The target is a HerA helicase central domain-containing protein from Vibrionaceae, possibly just one domain of it. The site is a mostly helical surface where aromatic and aliphatic side chains lie among charged ones.

Target sequence: MPKNANNTLRNDHGFYVATSEGGKTSALKLLPRIKATDQVIFFDPYGDYHGHFKGQAVTVCHTIGEFYKAAAAGRKSAKPFKIAYTPPIARQRDFDLFCGVAWSLGNGKHRKRLHCVLEEVAQFCQGNAKADGYLGNLISVGRKFGLVVSTLFQRGQEVPKTIIGNSTYKWIGMQERDKDAAYLAEETGVPFEEIKSLVQLEYIIKLPGHKTNYQRGKLRFKTKLAA

The starting design, an 86-residue minibinder: MRDLEEIRAEFEAMDPTEENLKKLMEVFKEAAKDGEIDELLYNALEALFAMFDKKYPNGPTEEEVAEQMDNQLDLLEEVMELKEKE

Backbone model:
């Protein structure tokens, strides 16, 4: 169970939604929302975060015991860490175990919040309006315990509405179909024509507050020469 | 704490009911009180149980309970094995 409930903590949960080539994983890696100084755990069934994240090596764990031990050790201090859980074959149980461990590490008095990044959430959610008990609990209650949840998925209708409604950072990339764009416009308040016009690597970030509080951008990759 | 193989065998011989899952959680709680597992590991096992309860508000099937018992025991066993290698 998490400890030290703290009602003064802000909800900074976010999601990243785009077609499979729309840049959602790259957006999480490149944009400044998650920093090198943060403590981050990843549910990473396909190894999207293996290697480095914000210039730091990512510790890769293949069993839930390895993942728990690494994350629990990291949470003993304010030192930054990046820890990925990549089970050999990702099943619903592995997603649920990740969420349960993440929940147990919640501490509203910890000097660092714990960023929980969940890749490919659609295949581990029961779509429609009803939140999953494990993920639903993280995104509904985790704020008080210093958890910051980031979910990545391809289509808004593939995940429970509570993920969209409880996220204050809403990253929207290119949508494959007008129907997908229309759903996100309805759920987020971003105008349909803005979402429909997004091309590859373009995005909209909807922030809380006034209905016009959104900004448009484009992901840019730097080419580094071998030195 | 009793041998984890003995605990698993005991609970596998029971019907996988919510009541028996709660009994398993009491075994974990007593082990934590005796210092046989650390408080943070017990907090993880307790968190898994609490989230399971939320997932099945109308009651889980016996198969779902059995899977949860396995998940709880697998986490404990994997952590204890890693600790023994230190």
């Amino acid at each position: 169970m998490p400890k030290n409930a703290n009602n003064t903590l802000r909800n900074d949960h976010g999601f990243y939604v785009a077609t499979s080539e729309g840049g959602k994983t790259s957006a999480l890696k490149l944009l400044p929302r998650i920093k090198a100084t943060d403590q981050v755990i990843f549910f990473d069934p396909y190894g999207d975060y293996h290697g480095h994240f914000k210039g730091q090596a990512v510790t890769v764990c293949h069993t839930i015991g390895e993942f728990y031990k690494a994350a629990a050790a990291g949470r003993k201090s304010a030192k930054p860490f990046k820890i990925a859980y990549t089970p050999p074959i990702a099943r619903q149980r592995d997603f649920d175990l990740f969420c349960g461990v993440a929940w147990s590490l919640g501490n509203g008095k910890h000097r660092k919040r714990l960023h929980c990044v969940l890749e490919e959430v659609a295949q581990f959610c029961q779509g429609n309006a009803k939140a999953d008990g494990y993920l639903g609990n993280l995104i509904s209650v985790g704020r008080k315990f210093g958890l910051v949840v980031s979910t990545l998925f391809q289509r808004g209708q593939e995940v429970p509405k509570t993920i969209i409604g409880n996220s204050t950072y809403k990253w929207i990339g290119m949508q494959e179909r007008d129907k997908d764009a229309a759903y996100l416009a309805e759920e987020t308040g971003v105008p349909f024509e803005e979402i429909k016009s997004l091309v590859q690597l373009e995005y909209i970030i909807k922030l809380p507050g006034h209905k016009t509080n959104y900004q448009r951008g484009k992901l840019r990759f730097k080419t580094k020469l071998a030195a | 704490m009793r041998d984890l193989e003995e605990i698993r065998a005991e609970f596998e011989a029971m019907d996988p009911t919510e009541e028996n899952l709660k009994k398993l959680m009491e075994v974990f709680k007593e082990a934590a009180k005796d210092g046989e597992i650390d408080e943070l590991l017990y907090n993880a096992l307790e968190a898994l149980f609490a989230m399971f309860d939320k997932k099945y508000p109308n009651g889980p099937t016996e198969e779902e309970v059995a899977e949860q018992m396995d998940n709880q025991l697998d986490l404990l066993e994997e952590v204890m094995e890693l600790k023994e290698k230190e």

All structures and binding effects here are computed, and none is measured. Each mutant is built on and compared with the incumbent, the best design so far. Mutations are always in the binder.

Problem. V79, in helix 4, rests against target G65 and Y68. Make a call on V79L: keep, cut, or indifferent?

Solution. Cut; predicted binding is far worse. No reliable binding arrangement emerges, perhaps because the longer leucine needs more room than the target backbone leaves at G65.

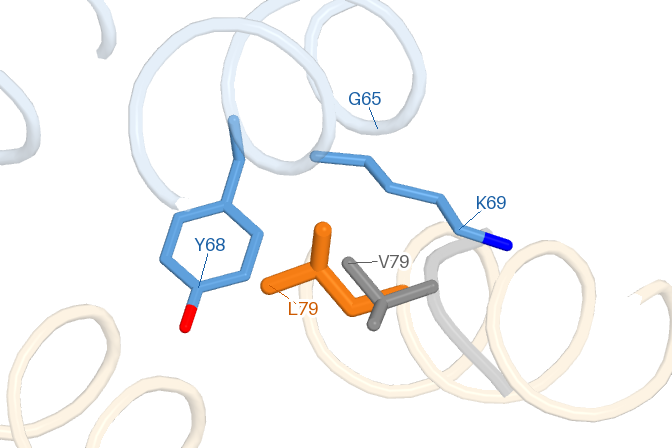
V79L beside target G65, Y68 and K69, with the old side chain gray, the new one orange and target residues blue. Only one of the repeated predictions is pictured each time, with dashes for its possible hydrogen bonds; only those that persist from model to model count as bonds in the text.

Problem. M51, in helix 3, contacts target C99, W103, Y134 and N137. Would M51H tighten or loosen the grip?

Solution. Loosen it greatly, in the prediction, leaving the binder's placement uncertain. A polar ring probably suits this largely hydrophobic pocket poorly.

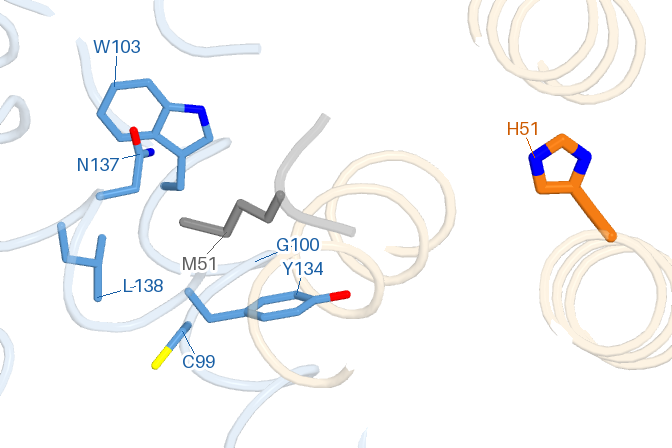
M51H among target C99, W103, Y134 and N137.

Problem. L75, in helix 4, lies against target I64 and Y68. Would L75K bind better or worse than the incumbent?

Solution. Far worse, as modelled, with no dependable fit. Burying lysine's charge among nonpolar neighbours is the likely cost.

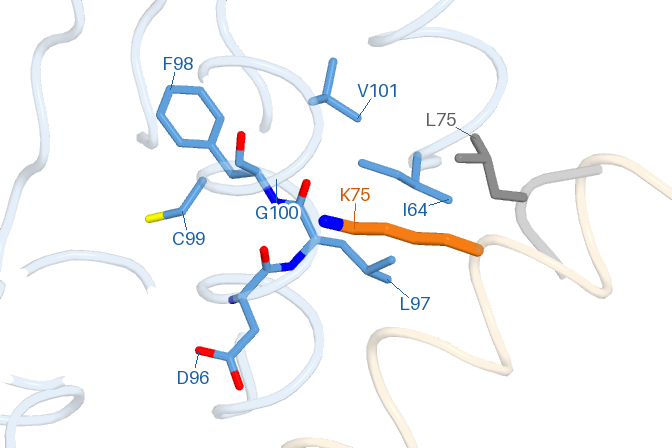
L75K near target I64, L97 and V101.

Problem. M51D puts a carboxylate where methionine meets target C99, W103, Y134 and N137. Keep, cut, or indifferent?

Solution. Cut; computed binding falls sharply. The complex is poorly defined, plausibly because aspartate underfills the pocket and must shed water to enter it.

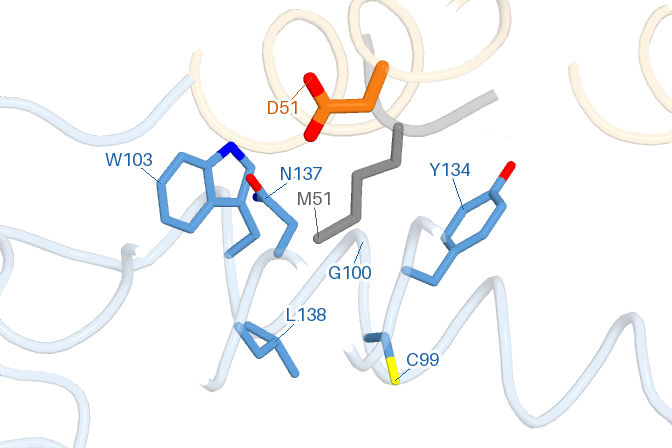
M51D among target C99, W103, Y134 and N137.

Problem. In helix 3, L40 touches target A72 and makes a backbone hydrogen bond to target Y68, while M51 occupies its pocket. In helix 4, N71 hydrogen-bonds to target R93. Would L40I, M51F and N71D together tighten or loosen the grip?

Solution. The predicted grip is much looser, with no trustworthy placement. Phenylalanine may crowd the pocket, but no mutation can be blamed individually.

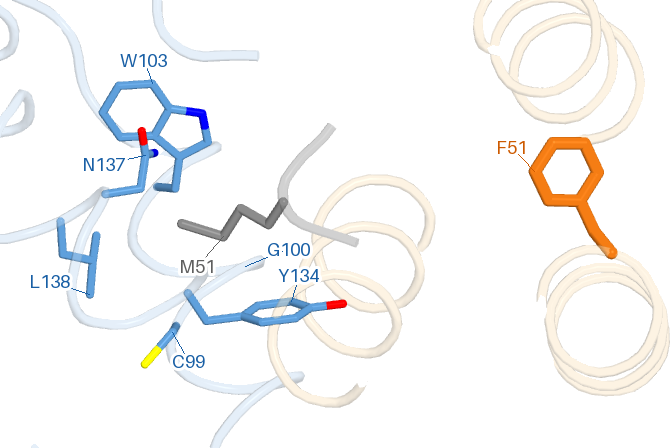
M51F beside target W103, Y134 and N137.

Problem. M51L sets a branched side chain where methionine touches target C99, W103, Y134 and N137. Better or worse than the incumbent?

Solution. Better in predicted binding, so this mutant becomes the incumbent. L51 retains target W103, Y134 and N137, though not C99. Leucine is hydrophobic like methionine but less flexible, so it may give up less freedom on binding.

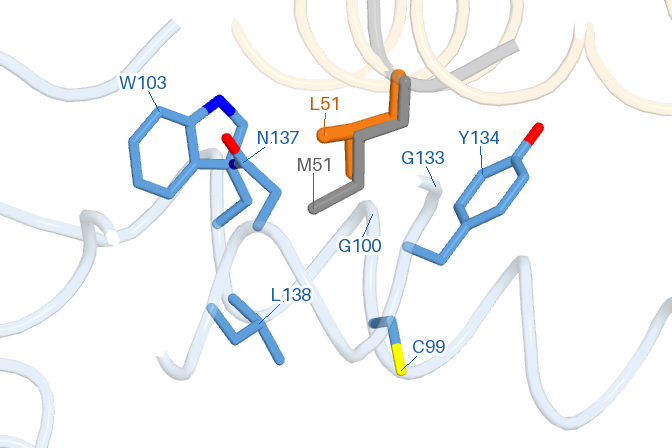
M51L among target C99, W103, Y134 and N137.

Problem. K33, in helix 2, has no lasting target contact. In helix 3, A50 touches target M1, while K55 forms a salt bridge with target D96 and leans on target Y134. Keep, cut, or indifferent on K33E, A50L and K55I?

Solution. Cut; predicted binding worsens greatly, and no clear docking emerges. Bulk at position 50 or the altered charges could be responsible, but the effects cannot be separated.

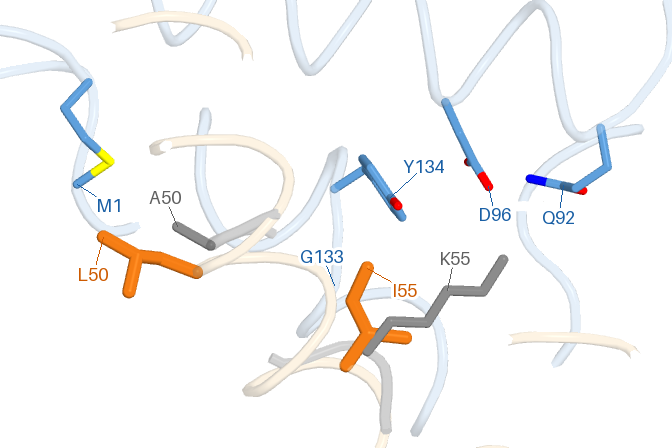
K55I and A50L with target M1, D96, G133 and Y134.

Problem. E46, in helix 3, touches target M1. N71 hydrogen-bonds to target R93, and L75 meets target I64 and Y68. Would E46D, N71L and L75Y tighten or loosen the grip?

Solution. Loosen it severely, as computed, with the binder's position left unresolved. Tyrosine may be too large at 75, and leucine cannot reproduce asparagine's side-chain hydrogen bond.

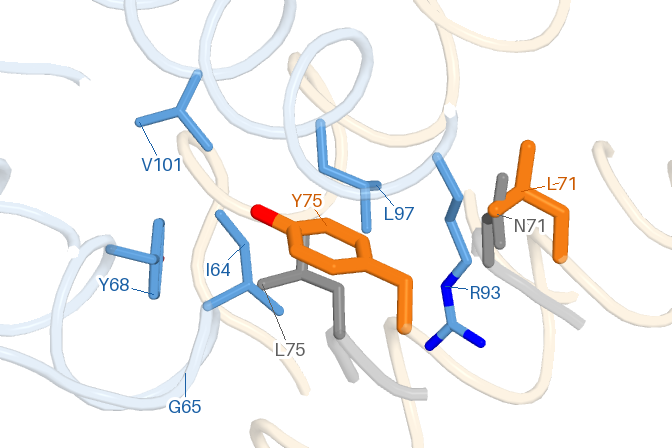
L75Y and N71L with target I64, Y68, R93 and L97.

Problem. L40 has its backbone bond to target Y68, K55 contacts target D96 and Y134, and the binder's loop residue Y56 has no regular partner. Would L40D, K55I and Y56H bind better or worse than the incumbent?

Solution. Better, by prediction, and all three carry forward. D40 keeps the backbone bond and adds a salt bridge to target K76. I55 gives up its predecessor's bridge and lies against target G133 and Y134, H56 stays unengaged, and V79 gains contact with target G65. The new charge pair or nonpolar packing may explain the gain. K55I, also present in an earlier losing mutant, is evidently acceptable in this company.

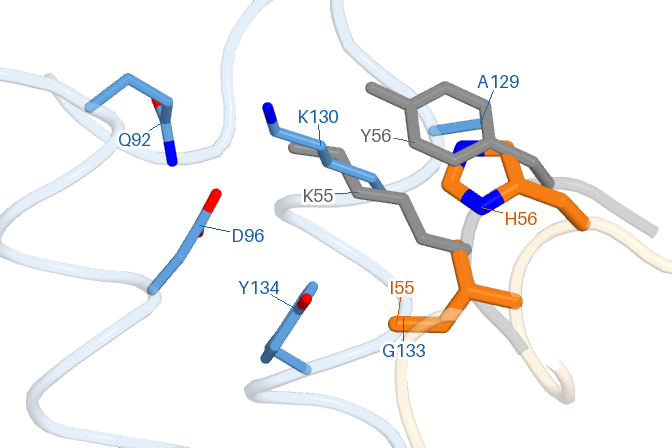
K55I and Y56H near target D96, K130, G133 and Y134.

Problem. In helix 3, A44 touches target Y68, and L48 touches target L97 and G100. Binder Q68, in helix 4, hydrogen-bonds to target Y134. What is the call on A44M, L48M and Q68N?

Solution. Cut; modelled binding is far weaker. M44 additionally reaches target V101 and S104, M48 keeps the same partners, and N68 only grazes target Y134. Elsewhere, L75 loses target Y68 and V79 loses target G65, suggesting that bulk at 44 may lever helix 4 away.

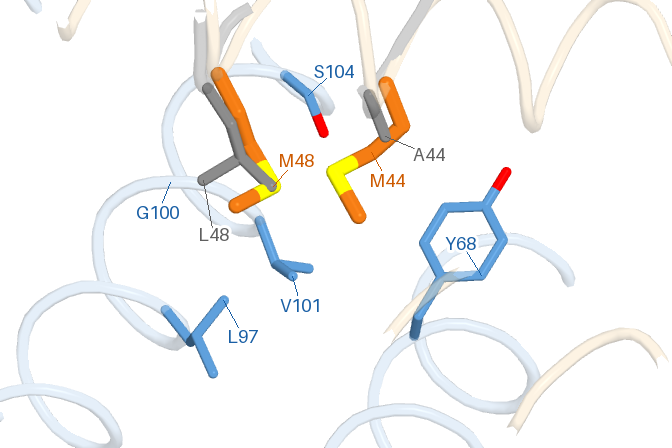
A44M and L48M with target Y68, L97, G100, V101 and S104.

Problem. F52, in helix 3, only brushes target Y134. Would F52L tighten or loosen the grip?

Solution. Loosen it markedly, in the model, which finds no convincing complex. So faint a contact does not explain this; the ring may support the binder's own fold.

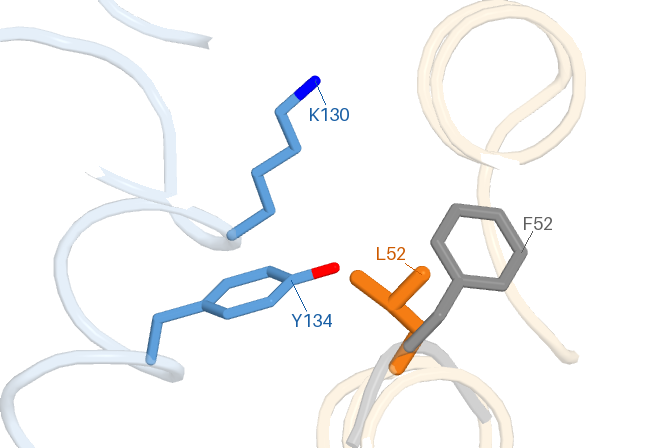
F52L near target K130 and Y134.

Problem. L41, in helix 3, presses on target Y68 and makes a backbone hydrogen bond to it. Would L41F bind better or worse than the incumbent?

Solution. Far worse is the prediction, with no settled orientation. A rigid ring probably lacks space beside the target tyrosine.

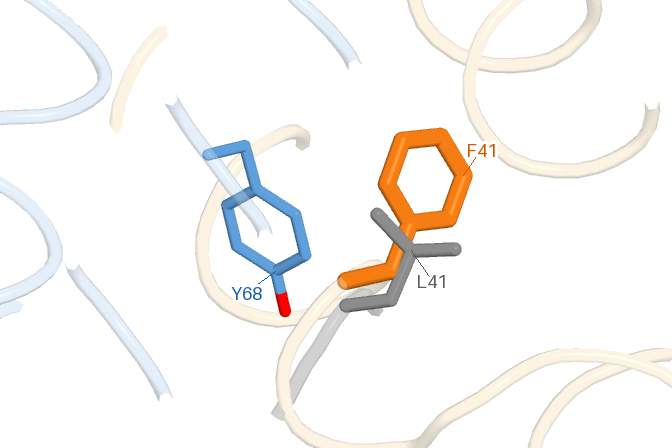
L41F beside target Y68.

Problem. A32, in helix 2, makes no persistent target contact. Keep, cut, or indifferent on A32N?

Solution. Indifferent; predicted binding is about flat, and the incumbent stays. N32 is equally unengaged, as fits a position outside the interface.

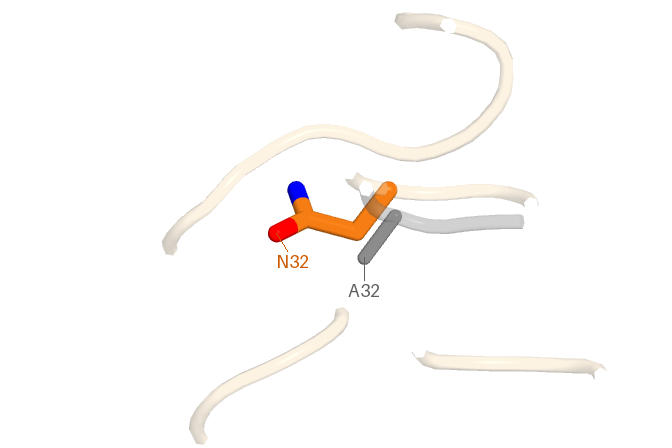
A32N, with no target residue near enough to draw.

Problem. E5, in helix 1, has no stable target partner. In helix 4, E67 grazes target R93 and Q68 hydrogen-bonds to target Y134. Would E5K, E67Q and Q68H tighten or loosen the grip?

Solution. Tighten it, as computed, and all three join the incumbent. Q67 now rests on target R93, H68 only skims target Y134, and K5 remains uninvolved. Closer packing on the arginine may outweigh the lost hydrogen bond, although the binder's reduced negative charge could also matter.

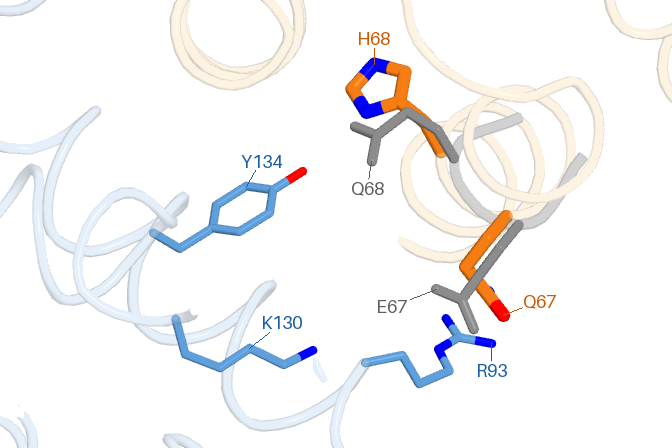
E67Q and Q68H with target R93, K130 and Y134.

Problem. L48 touches target G100, L51 meets target W103, Y134 and N137, and H68 skims target Y134. Would L48M, L51M and H68L bind better or worse than the incumbent?

Solution. Neither; expected binding is about the same, so none is adopted. Both methionines keep the leucines' partners, and L68 has no lasting contact. E46 and A47 gain hydrogen bonds to target M1 and W103 respectively, while K54 loses its bond to target N137. These changes may roughly cancel.

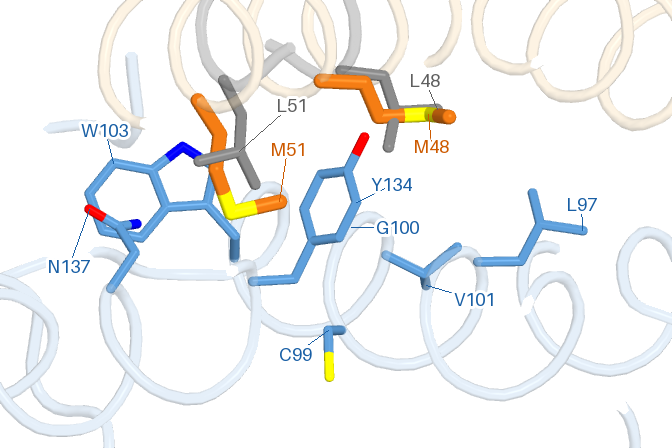
L51M and L48M with target G100, W103, Y134 and N137.

Problem. D40 now holds only its backbone bond to target Y68, and F52 brushes target Y134. L82, in helix 4, lies on target E66 and K69. Keep, cut, or indifferent on D40N, F52M and L82Y?

Solution. Cut; predicted binding drops steeply. N40 and M52 preserve the old contacts, but Y82 disengages and Q67 leaves target R93. Poorer seating of helix 4 is a plausible cause, though losing the charge at 40 or the ring at 52 may contribute.

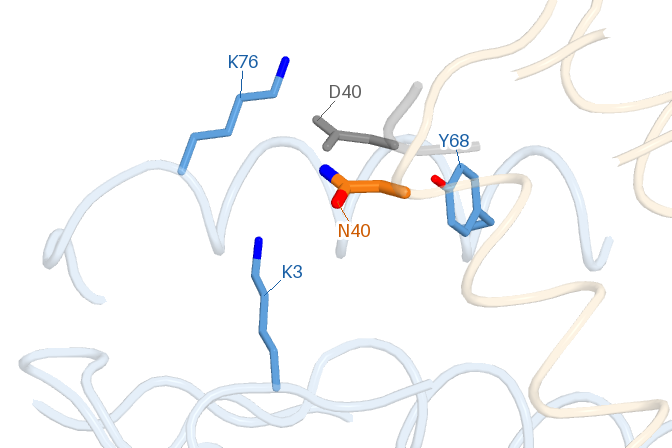
D40N near target K3, Y68 and K76.

Problem. Along helix 4, H68 skims target Y134, N71 hydrogen-bonds to target R93 and touches target L97, and E78 hydrogen-bonds to the backbone of target I64 and G65. Would H68I, N71L and E78R tighten or loosen the grip?

Solution. Loosen it greatly, by prediction. I68 remains marginal, L71 spreads across target R93, D96, L97 and Y134, and R78 touches target I64. The hydrogen bonds from 71 and 78 vanish, and the added packing apparently cannot replace them. Unlike glutamate, arginine's side chain cannot accept bonds from backbone amides.

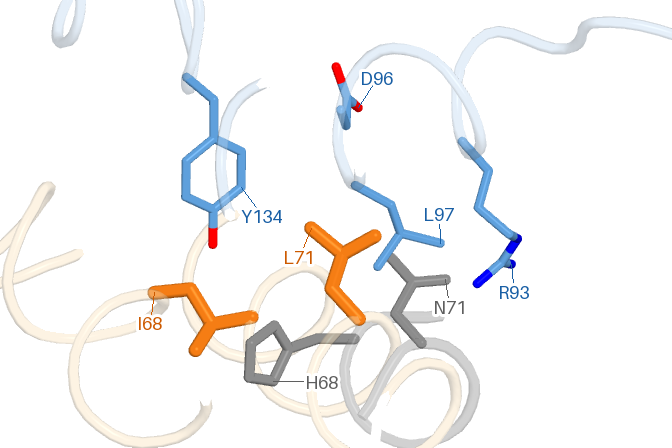
N71L and H68I with target R93, D96, L97 and Y134.

Problem. Along helix 3, A44 touches target Y68, A47 touches target M1 and S104, and L51 meets target W103, Y134 and N137. Would A44V, A47V and L51F bind better or worse than the incumbent?

Solution. Much worse, as modelled. V44 adds target V101 and S104, V47 trades target S104 for W103, and F51 keeps the same neighbours. However, L48, Q67 and L75 lose target G100, R93 and Y68 respectively. Together the larger side chains probably prop the surfaces apart.

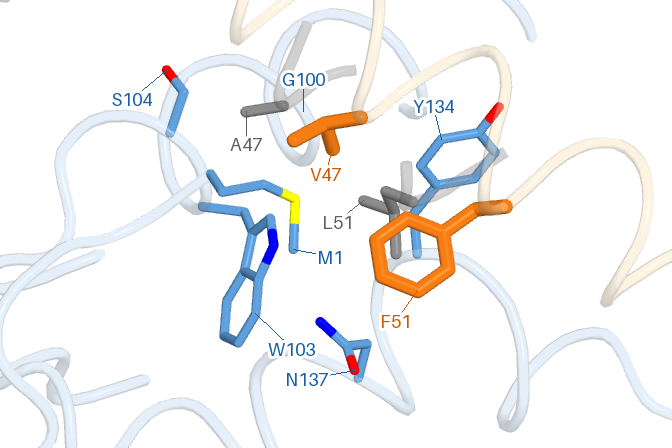
L51F and A47V with target M1, W103, S104, Y134 and N137.

The best design overall carries E5K, L40D, M51L, K55I, Y56H, E67Q and Q68H. It is predicted to bind far better than the start, with a confidently modelled interface.

Final sequence: MRDLKEIRAEFEAMDPTEENLKKLMEVFKEAAKDGEIDEDLYNALEALFALFDKIHPNGPTEEEVAQHMDNQLDLLEEVMELKEKE

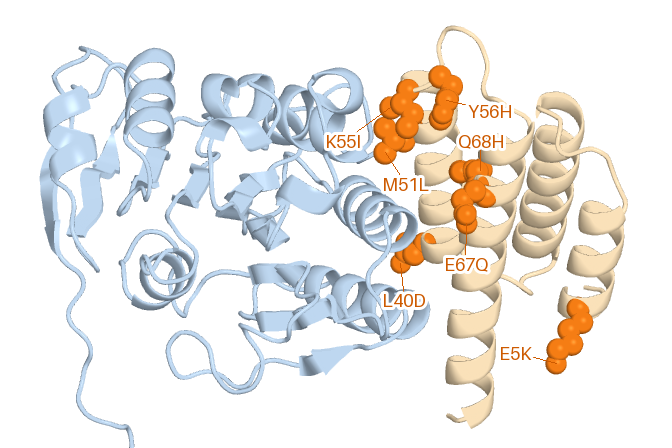
The final complex, with the target pale blue, the binder pale orange and side chains that differ from the start as orange spheres.

The predictions favor a closely fitted aliphatic face on binder helices 3 and 4. L41, A44, L75 and V79 surround target Y68, while A47 and L48 meet target S104 and G100. L51 sits by target W103 and Y134, I55 covers target G133 and Y134, and L82 lies on target E66 and K69. At position 51, leucine does best among the single mutations, and methionine is tolerated.

Around this face, they favor polar partners: Q67, N71 and D74 at target R93, E78 at the backbone of target I64 and G65, K54 at target N137, and E86 at target K69. D40 bonds through backbone to target Y68, though its bridge to target K76 does not persist.

They disfavor histidine or aspartate at 51, lysine at 75, larger residues at 41 and 79, and replacing F52 with leucine. Less directly, the combined mutants argue against enlarging A44 and A47 or giving up the hydrogen bonds of N71 and E78. On this target, extra local contact appears to help little when it disturbs the fit elsewhere.